The target is a deaminase from Pseudomonadota, or possibly one domain of it.

Target sequence: MDCTAHAEIQVIGDASRKEQSVSLRGATLIASGEPCALCYMAIRMAGIRNVRIVADRYEARDNGFDYLWTYQYLNPALIDELDVVTLVNDRKLYPFQMARMGVRN

Starting binder sequence: GDSILVIVIFNFDKLAVVAVVFDDDGHAELVETEKERDGDVVTYVYDLFNPDGEKIREFTVEVDLKKDDITFTDVDNGNELRFRLEQ

All structures and binding changes described here are a computational model's predictions, not experimental observations.

The first design carries His27Thr, in a binder loop where the histidine rests against target Gln10. It comes out behind the starting binder in the prediction, so that binder remains the baseline. No reliable pose emerges; threonine may be too short to replace the ring's contact.

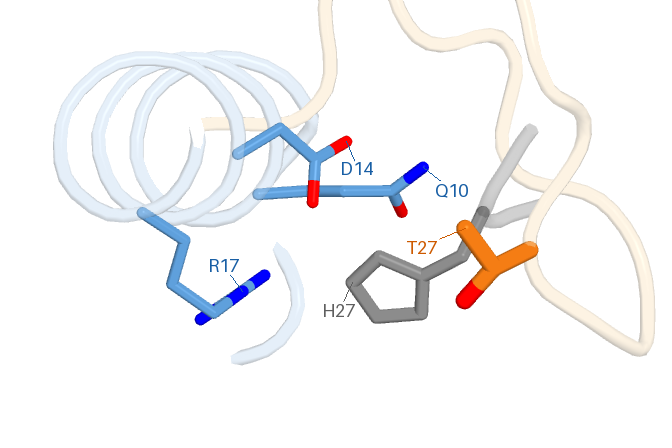
His27Thr overlaid on the earlier pose, with the old side chain gray, the new one orange and target Gln10, Asp14 and Arg17 blue. Only one of the repeated predictions is pictured each time, with dashes for its possible hydrogen bonds; the discussion ignores those that don't recur across predictions.

Val8Asp alters the binder's first strand, where the valine pairs backbone to backbone with target Ile30. The edit is predicted to be deleterious and is dropped. The model cannot place this binder confidently. Aspartate favors strands less than valine does, and its charge is probably unwelcome beside a hydrocarbon side chain.

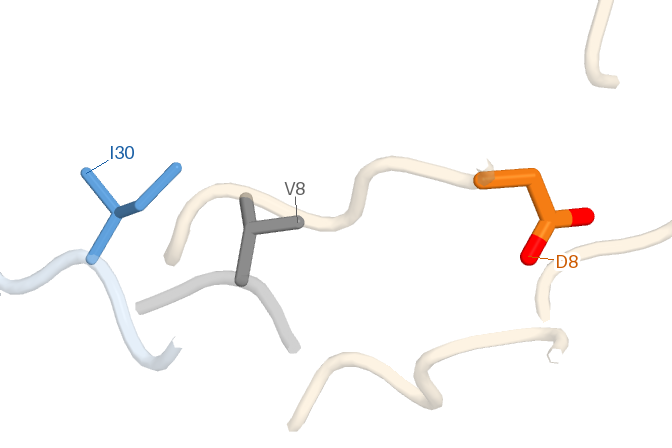
Val8Asp overlaid on the earlier pose, beside target Ile30.

Val21Ile, Gly26Ala and Phe72Trp enlarge three binder residues. The valine lies against target Gln10 and Val11, the glycine backbone hydrogen-bonds to Gln10, and the phenylalanine grazes target Ile30. The set is computed to be unfavorable and is discarded. Crowding is conceivable, but the pose is too uncertain to show it.

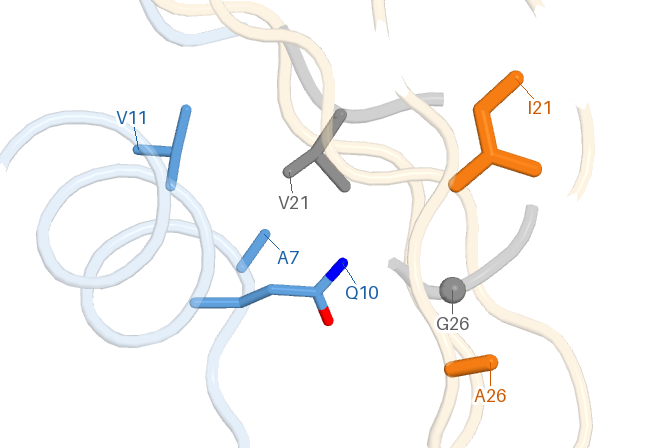
Val21Ile and Gly26Ala overlaid on the earlier pose, near target Ala7, Gln10 and Val11.

Val6Ile comes paired with Gly26Pro. The valine pairs with the backbone of target Ser32, while the loop glycine bonds to target Gln10. This design comes out ahead in the prediction and becomes the baseline. Binder Ile6 keeps the pairing, adds another hydrogen bond to Ser32 and touches target Ala7. Binder Pro26 only brushes target Gln10 and Asp14, and binder Glu86 loses a bond to target Arg52. A better-anchored strand or a stiffer loop could account for the gain.

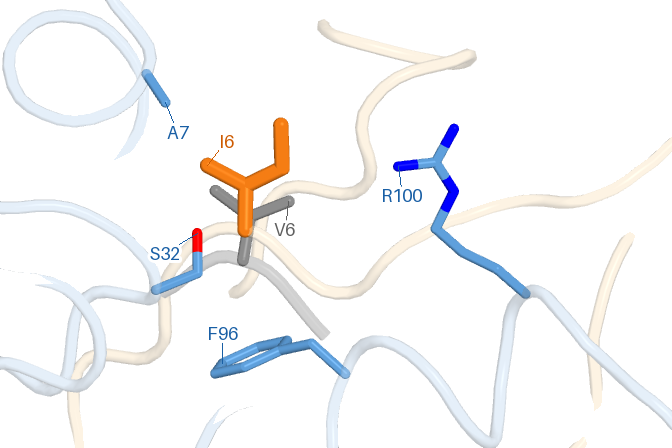
Val6Ile among target Ala7, Ser32, Phe96 and Arg100.

Ile7Val, Asp23Gly and Glu80Ser follow. Of the old residues, only the isoleucine has steady partners: target Ala7, Glu8, Val11, Leu29 and Ala31. The combination is predicted to be neutral and is not kept. Although the pose shifts and binder Ile6 leaves target Ala7, the valine reaches all five partners, suggesting that the extra carbon is dispensable.

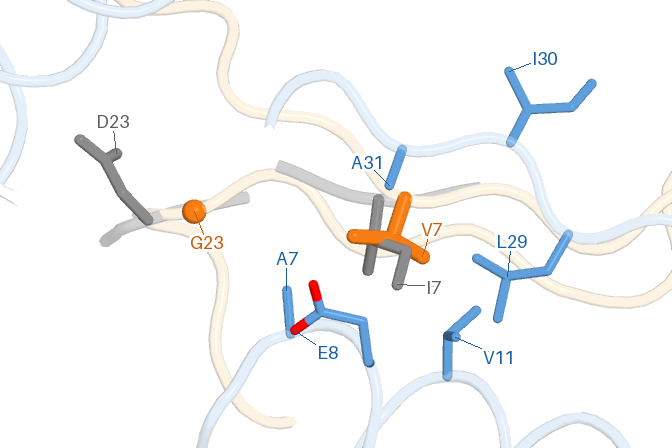
Ile7Val and Asp23Gly, with target Ala7, Glu8, Val11, Leu29, Ile30 and Ala31.

Leu81Phe changes a residue in the binder's last strand that leans on target Phe96. It is predicted to be beneficial and is carried forward. The new ring merely skims target Leu93, so its own contacts do not explain the result. The gain may arise elsewhere: binder Asn11 now bonds to the backbone of target Arg25, and binder Phe12 pairs with target Gly26.

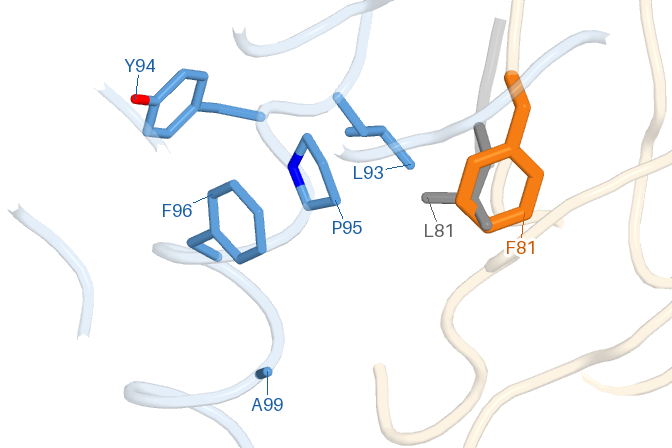
Leu81Phe near target Leu93, Tyr94, Pro95, Phe96 and Ala99.

Phe12Ala, Phe83His and Arg84Gln are made together. Binder Phe12 pairs with target Gly26 and covers Thr28; binder Phe83 sits on target Ile30, Val54 and Leu87, which the arginine just reaches. The prediction puts the design far behind, and it is abandoned. No dependable pose remains. Removing one phenyl ring and making another polar plausibly strips away too much nonpolar surface.

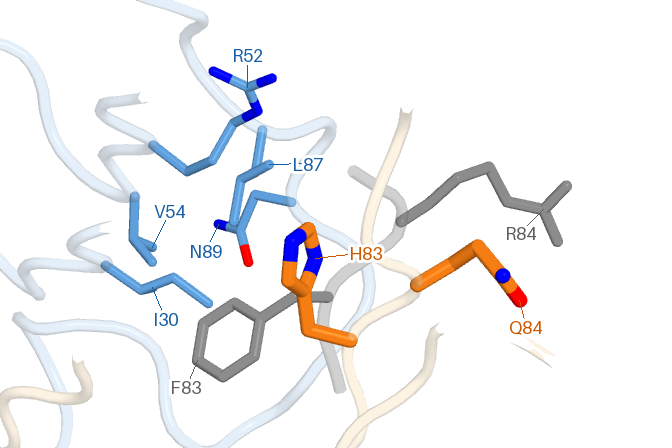
Phe83His and Arg84Gln, with target Ile30, Arg52, Val54, Leu87 and Asn89.

Leu5Tyr and Val8Leu replace a loop leucine in slight contact with target Ser32 and the strand valine paired with target Ile30. The pair is predicted to be highly damaging, and the baseline stands. The tyrosine hydrogen-bonds to target Glu8 and Gly33, and the new leucine adds packing against Ile30. However, the binder shifts and its Asn11 and Phe12 lose their bonds to target Arg25 and Gly26, so the new contacts may come at the expense of the wider fit.

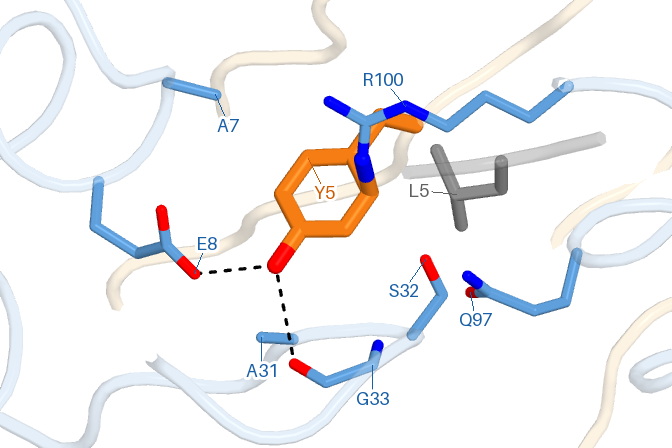
Leu5Tyr near target Ala7, Glu8, Ser32 and Gly33, with the old binder overlaid on the new pose.

Asp2His, Ile4Gln and Leu30Tyr involve an aspartate with no steady partner, an isoleucine against target Pro95 and Ala99, and a leucine grazing target Lys18. The design is computed to be favorable and takes over as the baseline. The glutamine makes only light contact, and the other two make none that lasts. A changed pose is the likelier explanation: binder Ile6 meets target Pro95, binder Asn79 bonds to target Tyr94, and binder Phe81 reaches target Val54, though the bonds to target Arg25 and Gly26 disappear.

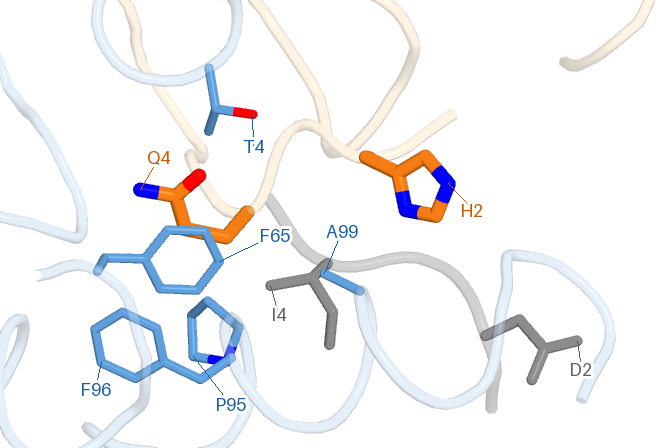
Ile4Gln and Asp2His near target Phe65, Pro95, Phe96 and Ala99, with the old binder overlaid on the new pose.

Gln4Pro, Ile6Val and Asn79Asp come next. The glutamine brushes target Pro95, Phe96 and Ala99, the isoleucine bonds to target Ser32 and touches Pro95, and the asparagine bonds to target Tyr94. In the prediction this design comes out behind, and it is set aside. The proline packs against target Phe65, Pro95 and Phe96, and the aspartate keeps the Tyr94 bond. The valine, though, gives up Ser32 for the pocket that binder Ile7 occupies in the baseline, hinting that the strand has slipped out of register.

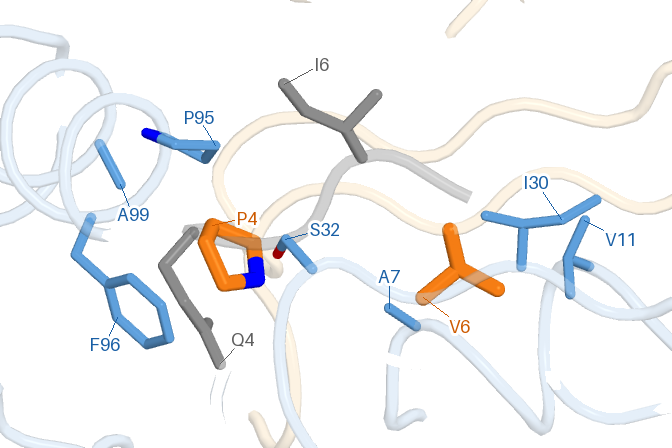
Ile6Val and Gln4Pro, with target Ala7, Val11, Ser32, Pro95 and Phe96.

Gly1Asn changes the binder's first residue, which has no steady contact. It is predicted to be strongly deleterious and is rejected. The asparagine finds no partner either, yet the pose moves and the contacts of binder Ile6 with target Pro95, Asn79 with target Tyr94 and Phe81 with target Val54 are lost. Nothing local explains this sensitivity.

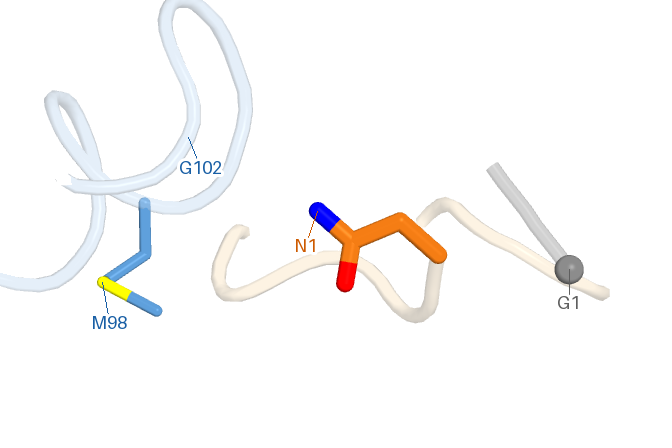
Gly1Asn with target Met98 and Gly102, the old binder overlaid on the new pose.

Ala19Gly, Ile70Leu and Phe83Asp touch different parts of the interface. The alanine nestles against target Val11, Asp14 and Ala15, the isoleucine skims target Ile30, and the phenylalanine spans target Ile30, Ala31, Ser32, Val54 and Leu87. The result is computed to be very unfavorable, leaving the baseline unchanged. In a shifted pose, the aspartate forms a salt bridge with target Arg52 and the leucine packs against Ile30, while the glycine hardly reaches Val11. An ion pair probably cannot repay so much lost nonpolar packing.

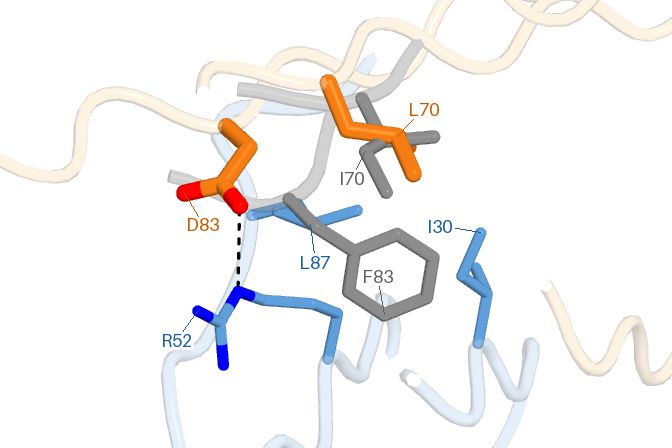
Phe83Asp and Ile70Leu near target Ile30, Arg52 and Leu87, with the old binder overlaid on the new pose.

In the design with Arg57Val, Asp76Leu and Asn79Arg, the old arginine grazes target Arg104, the aspartate is unpartnered, and the asparagine bonds to target Tyr94. It comes out far behind in the prediction and is not retained. None of the new side chains holds a contact, and the binder moves. Losing the Tyr94 bond may contribute, since arginine is much longer than asparagine.

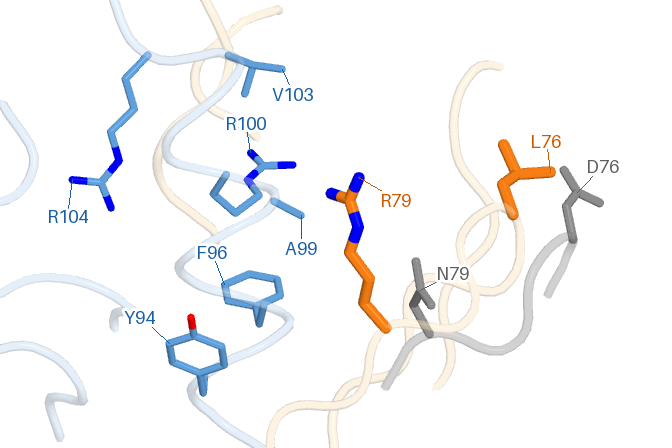
Asn79Arg and Asp76Leu, with target Tyr94, Phe96, Arg100 and Arg104.

Gln4His, Val20Ala and Glu80Arg replace residues that only lightly touch the target, around Pro95, Val11 and Tyr94 respectively. They are predicted to be severely damaging and are dropped. The replacements make faint contacts at most, while binder Val8 loses packing with target Ile30 and binder Phe83 with target Ala31 and Ser32. The harm therefore seems indirect.

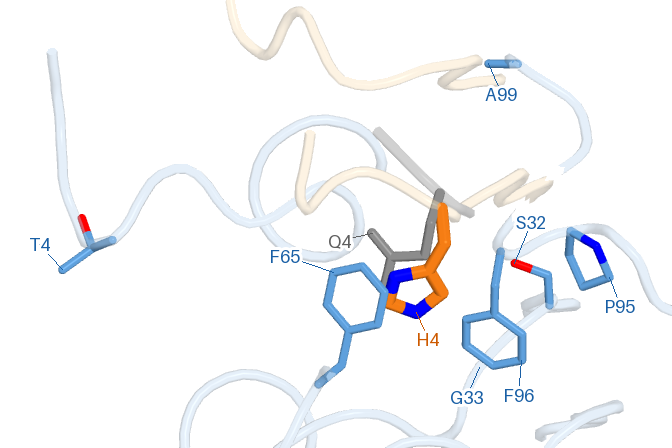
Gln4His near target Ser32, Gly33, Phe65, Pro95 and Phe96.

Ile9Ala, Phe12Tyr and His27Phe are tried together. The isoleucine fills the space among target Val11, Ile12 and Leu29, the phenylalanine covers target Thr28, and the histidine now has no steady partner. The model predicts a strongly deleterious effect, so the baseline stays. The alanine makes only a backbone pairing with Thr28, neither new ring engages, and binder Leu5 takes over the Ser32 bonds from binder Ile6. Removing a large nonpolar anchor may let the strand slide.

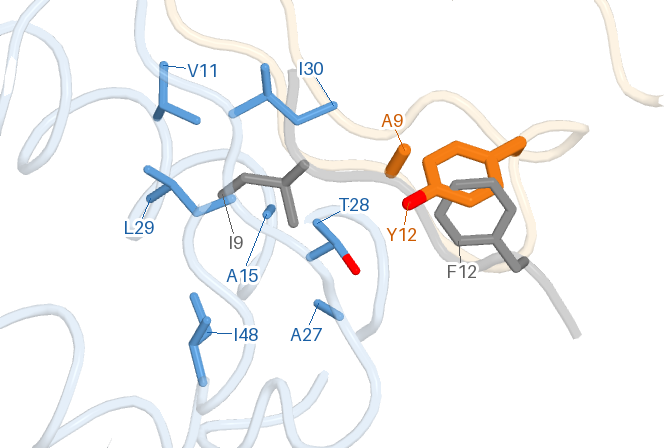
Ile9Ala and Phe12Tyr, with target Val11, Thr28, Leu29, Ile30 and Ile48.

Phe10Pro, Pro26Lys and Glu80Leu alter a strand residue paired with target Thr28 and two residues that graze target Gln10 and Tyr94 respectively. This design is computed to be highly unfavorable and is discarded. It has no trustworthy pose. Proline lacks the amide hydrogen used in strand pairing, making it the chief suspect, though the edits are not separated.

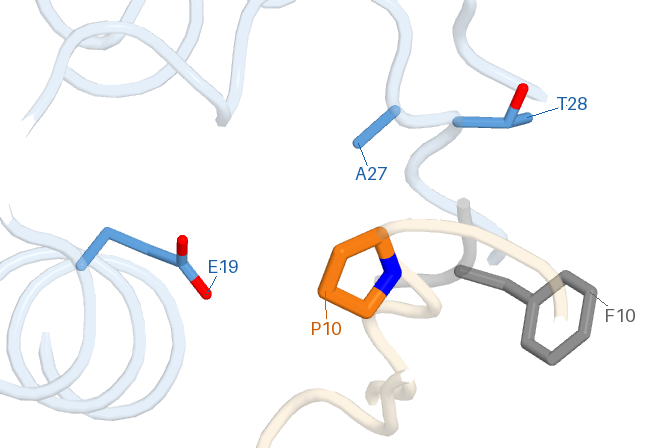
Phe10Pro overlaid on the earlier pose, near target Glu19, Ala27 and Thr28.

Ile7Val, Val8Leu and Ile9Leu lie side by side on the binder's first strand. The first isoleucine contacts target Ala7, Glu8, Val11, Leu29 and Ala31, the valine lies along target Ile30, and the second isoleucine meets target Val11, Ile12 and Leu29. The set is predicted to be advantageous and forms the new baseline. The new valine loses only Ala31, and binder Leu8 preserves the Ile30 contacts. Binder Leu9 leaves Ile12 but extends to target Leu24, Ala27 and Ile48. Leucine branches farther from the backbone and may fill this pocket better, although the credit belongs to the set.

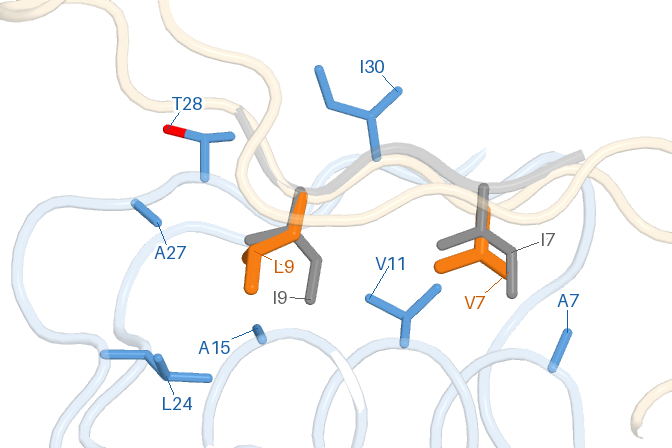
Ile9Leu and Ile7Val, with target Ala7, Val11, Ala15, Leu24, Ala27 and Ile30.

Gly1Asn, Asn11Arg and Asn79Asp change the unpartnered glycine, an asparagine brushing target Gly26 and Ala27, and the asparagine bonded to target Tyr94. The design comes out well behind in the prediction and is not adopted. The aspartate keeps its bond, but the arginine finds no partner, and a shift pulls binder Leu9 off target Leu24 and binder Phe12 off target Thr28. Gly1Asn, already unfavorable alone in the prediction, may be partly responsible.

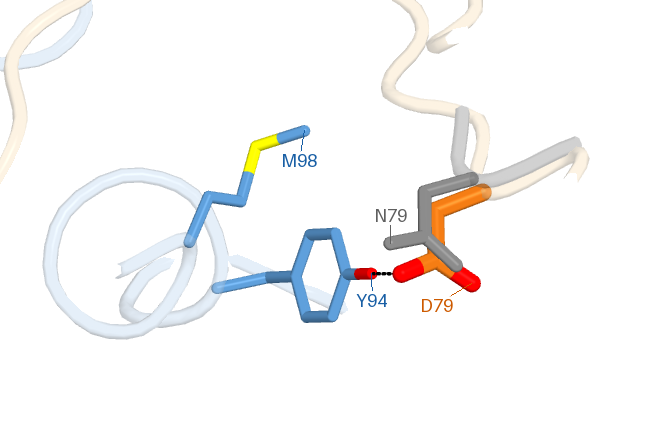
Asn79Asp with target Tyr94 and Met98.

Leu5Tyr and Asn11Arg replace the leucine now resting on target Phe96 and the asparagine beside target Gly26 and Ala27. They are predicted to be very damaging and are left out. The tyrosine turns to target Glu8 and Gly33, and the arginine gains a salt bridge with target Glu19 and a bond to the backbone of target Arg25. Again the pose shifts, costing the same Leu24 and Thr28 contacts. Both designs with Leu5Tyr move the binder, suggesting that this ring draws the strand away from its preferred seat.

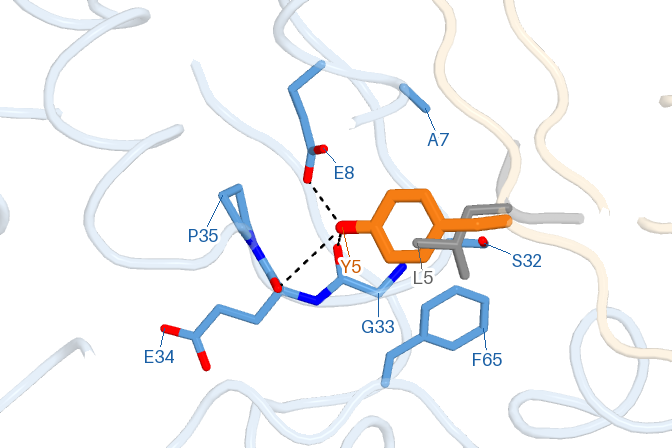
Leu5Tyr near target Ala7, Glu8, Ser32, Gly33 and Phe65.

The best design overall carries Asp2His, Ile4Gln, Val6Ile, Ile7Val, Val8Leu, Ile9Leu, Gly26Pro, Leu30Tyr and Leu81Phe. It comes out far ahead of the start in the prediction, with a confidently modelled interface.

Final binder sequence: GHSQLIVLLFNFDKLAVVAVVFDDDPHAEYVETEKERDGDVVTYVYDLFNPDGEKIREFTVEVDLKKDDITFTDVDNGNEFRFRLEQ

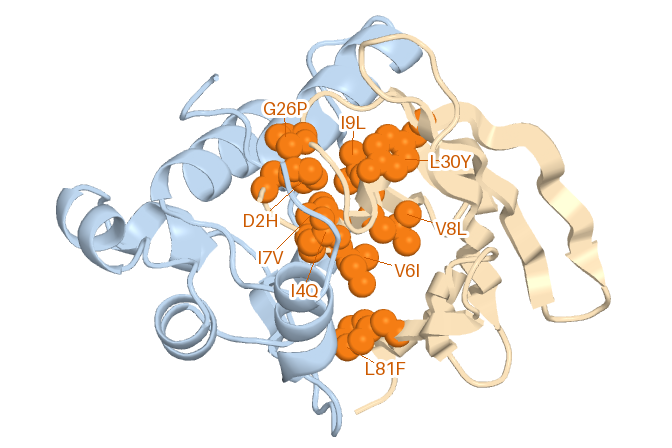
The final complex, with the target pale blue, the binder pale orange and side chains that differ from the start as orange spheres.

The predictions favor a binder that extends the target's sheet, with binder positions 6, 8 and 10 pairing with target Ser32, Ile30 and Thr28. This strand suits aliphatic side chains: isoleucine at 6, valine or isoleucine at 7, and leucine at 8 and 9, the last reaching target Leu24 and Ile48. Binder Phe12 covers target Thr28 and Ile30, while the compact binder residues Val18, Ala19 and Val21 lie against the target helix bearing Val11 and Ala15. On the binder's last strand, the favored arrangement has phenylalanines at 81 and 83, covering the target from Tyr94 and Pro95 to Val54, Ile30 and Leu87, and a short polar residue at 79 bonding to target Tyr94.

The predictions disfavor aspartate at binder position 8 and asparagine at 1, each tested alone. With less certainty, because other edits accompany them, they discourage proline within the pairing strand, smaller side chains at 9, 12 and 19, polar ones at 83, tyrosine at 5 and arginine at 11. New salt bridges do not rescue designs that disturb the strand pairing or its nonpolar packing.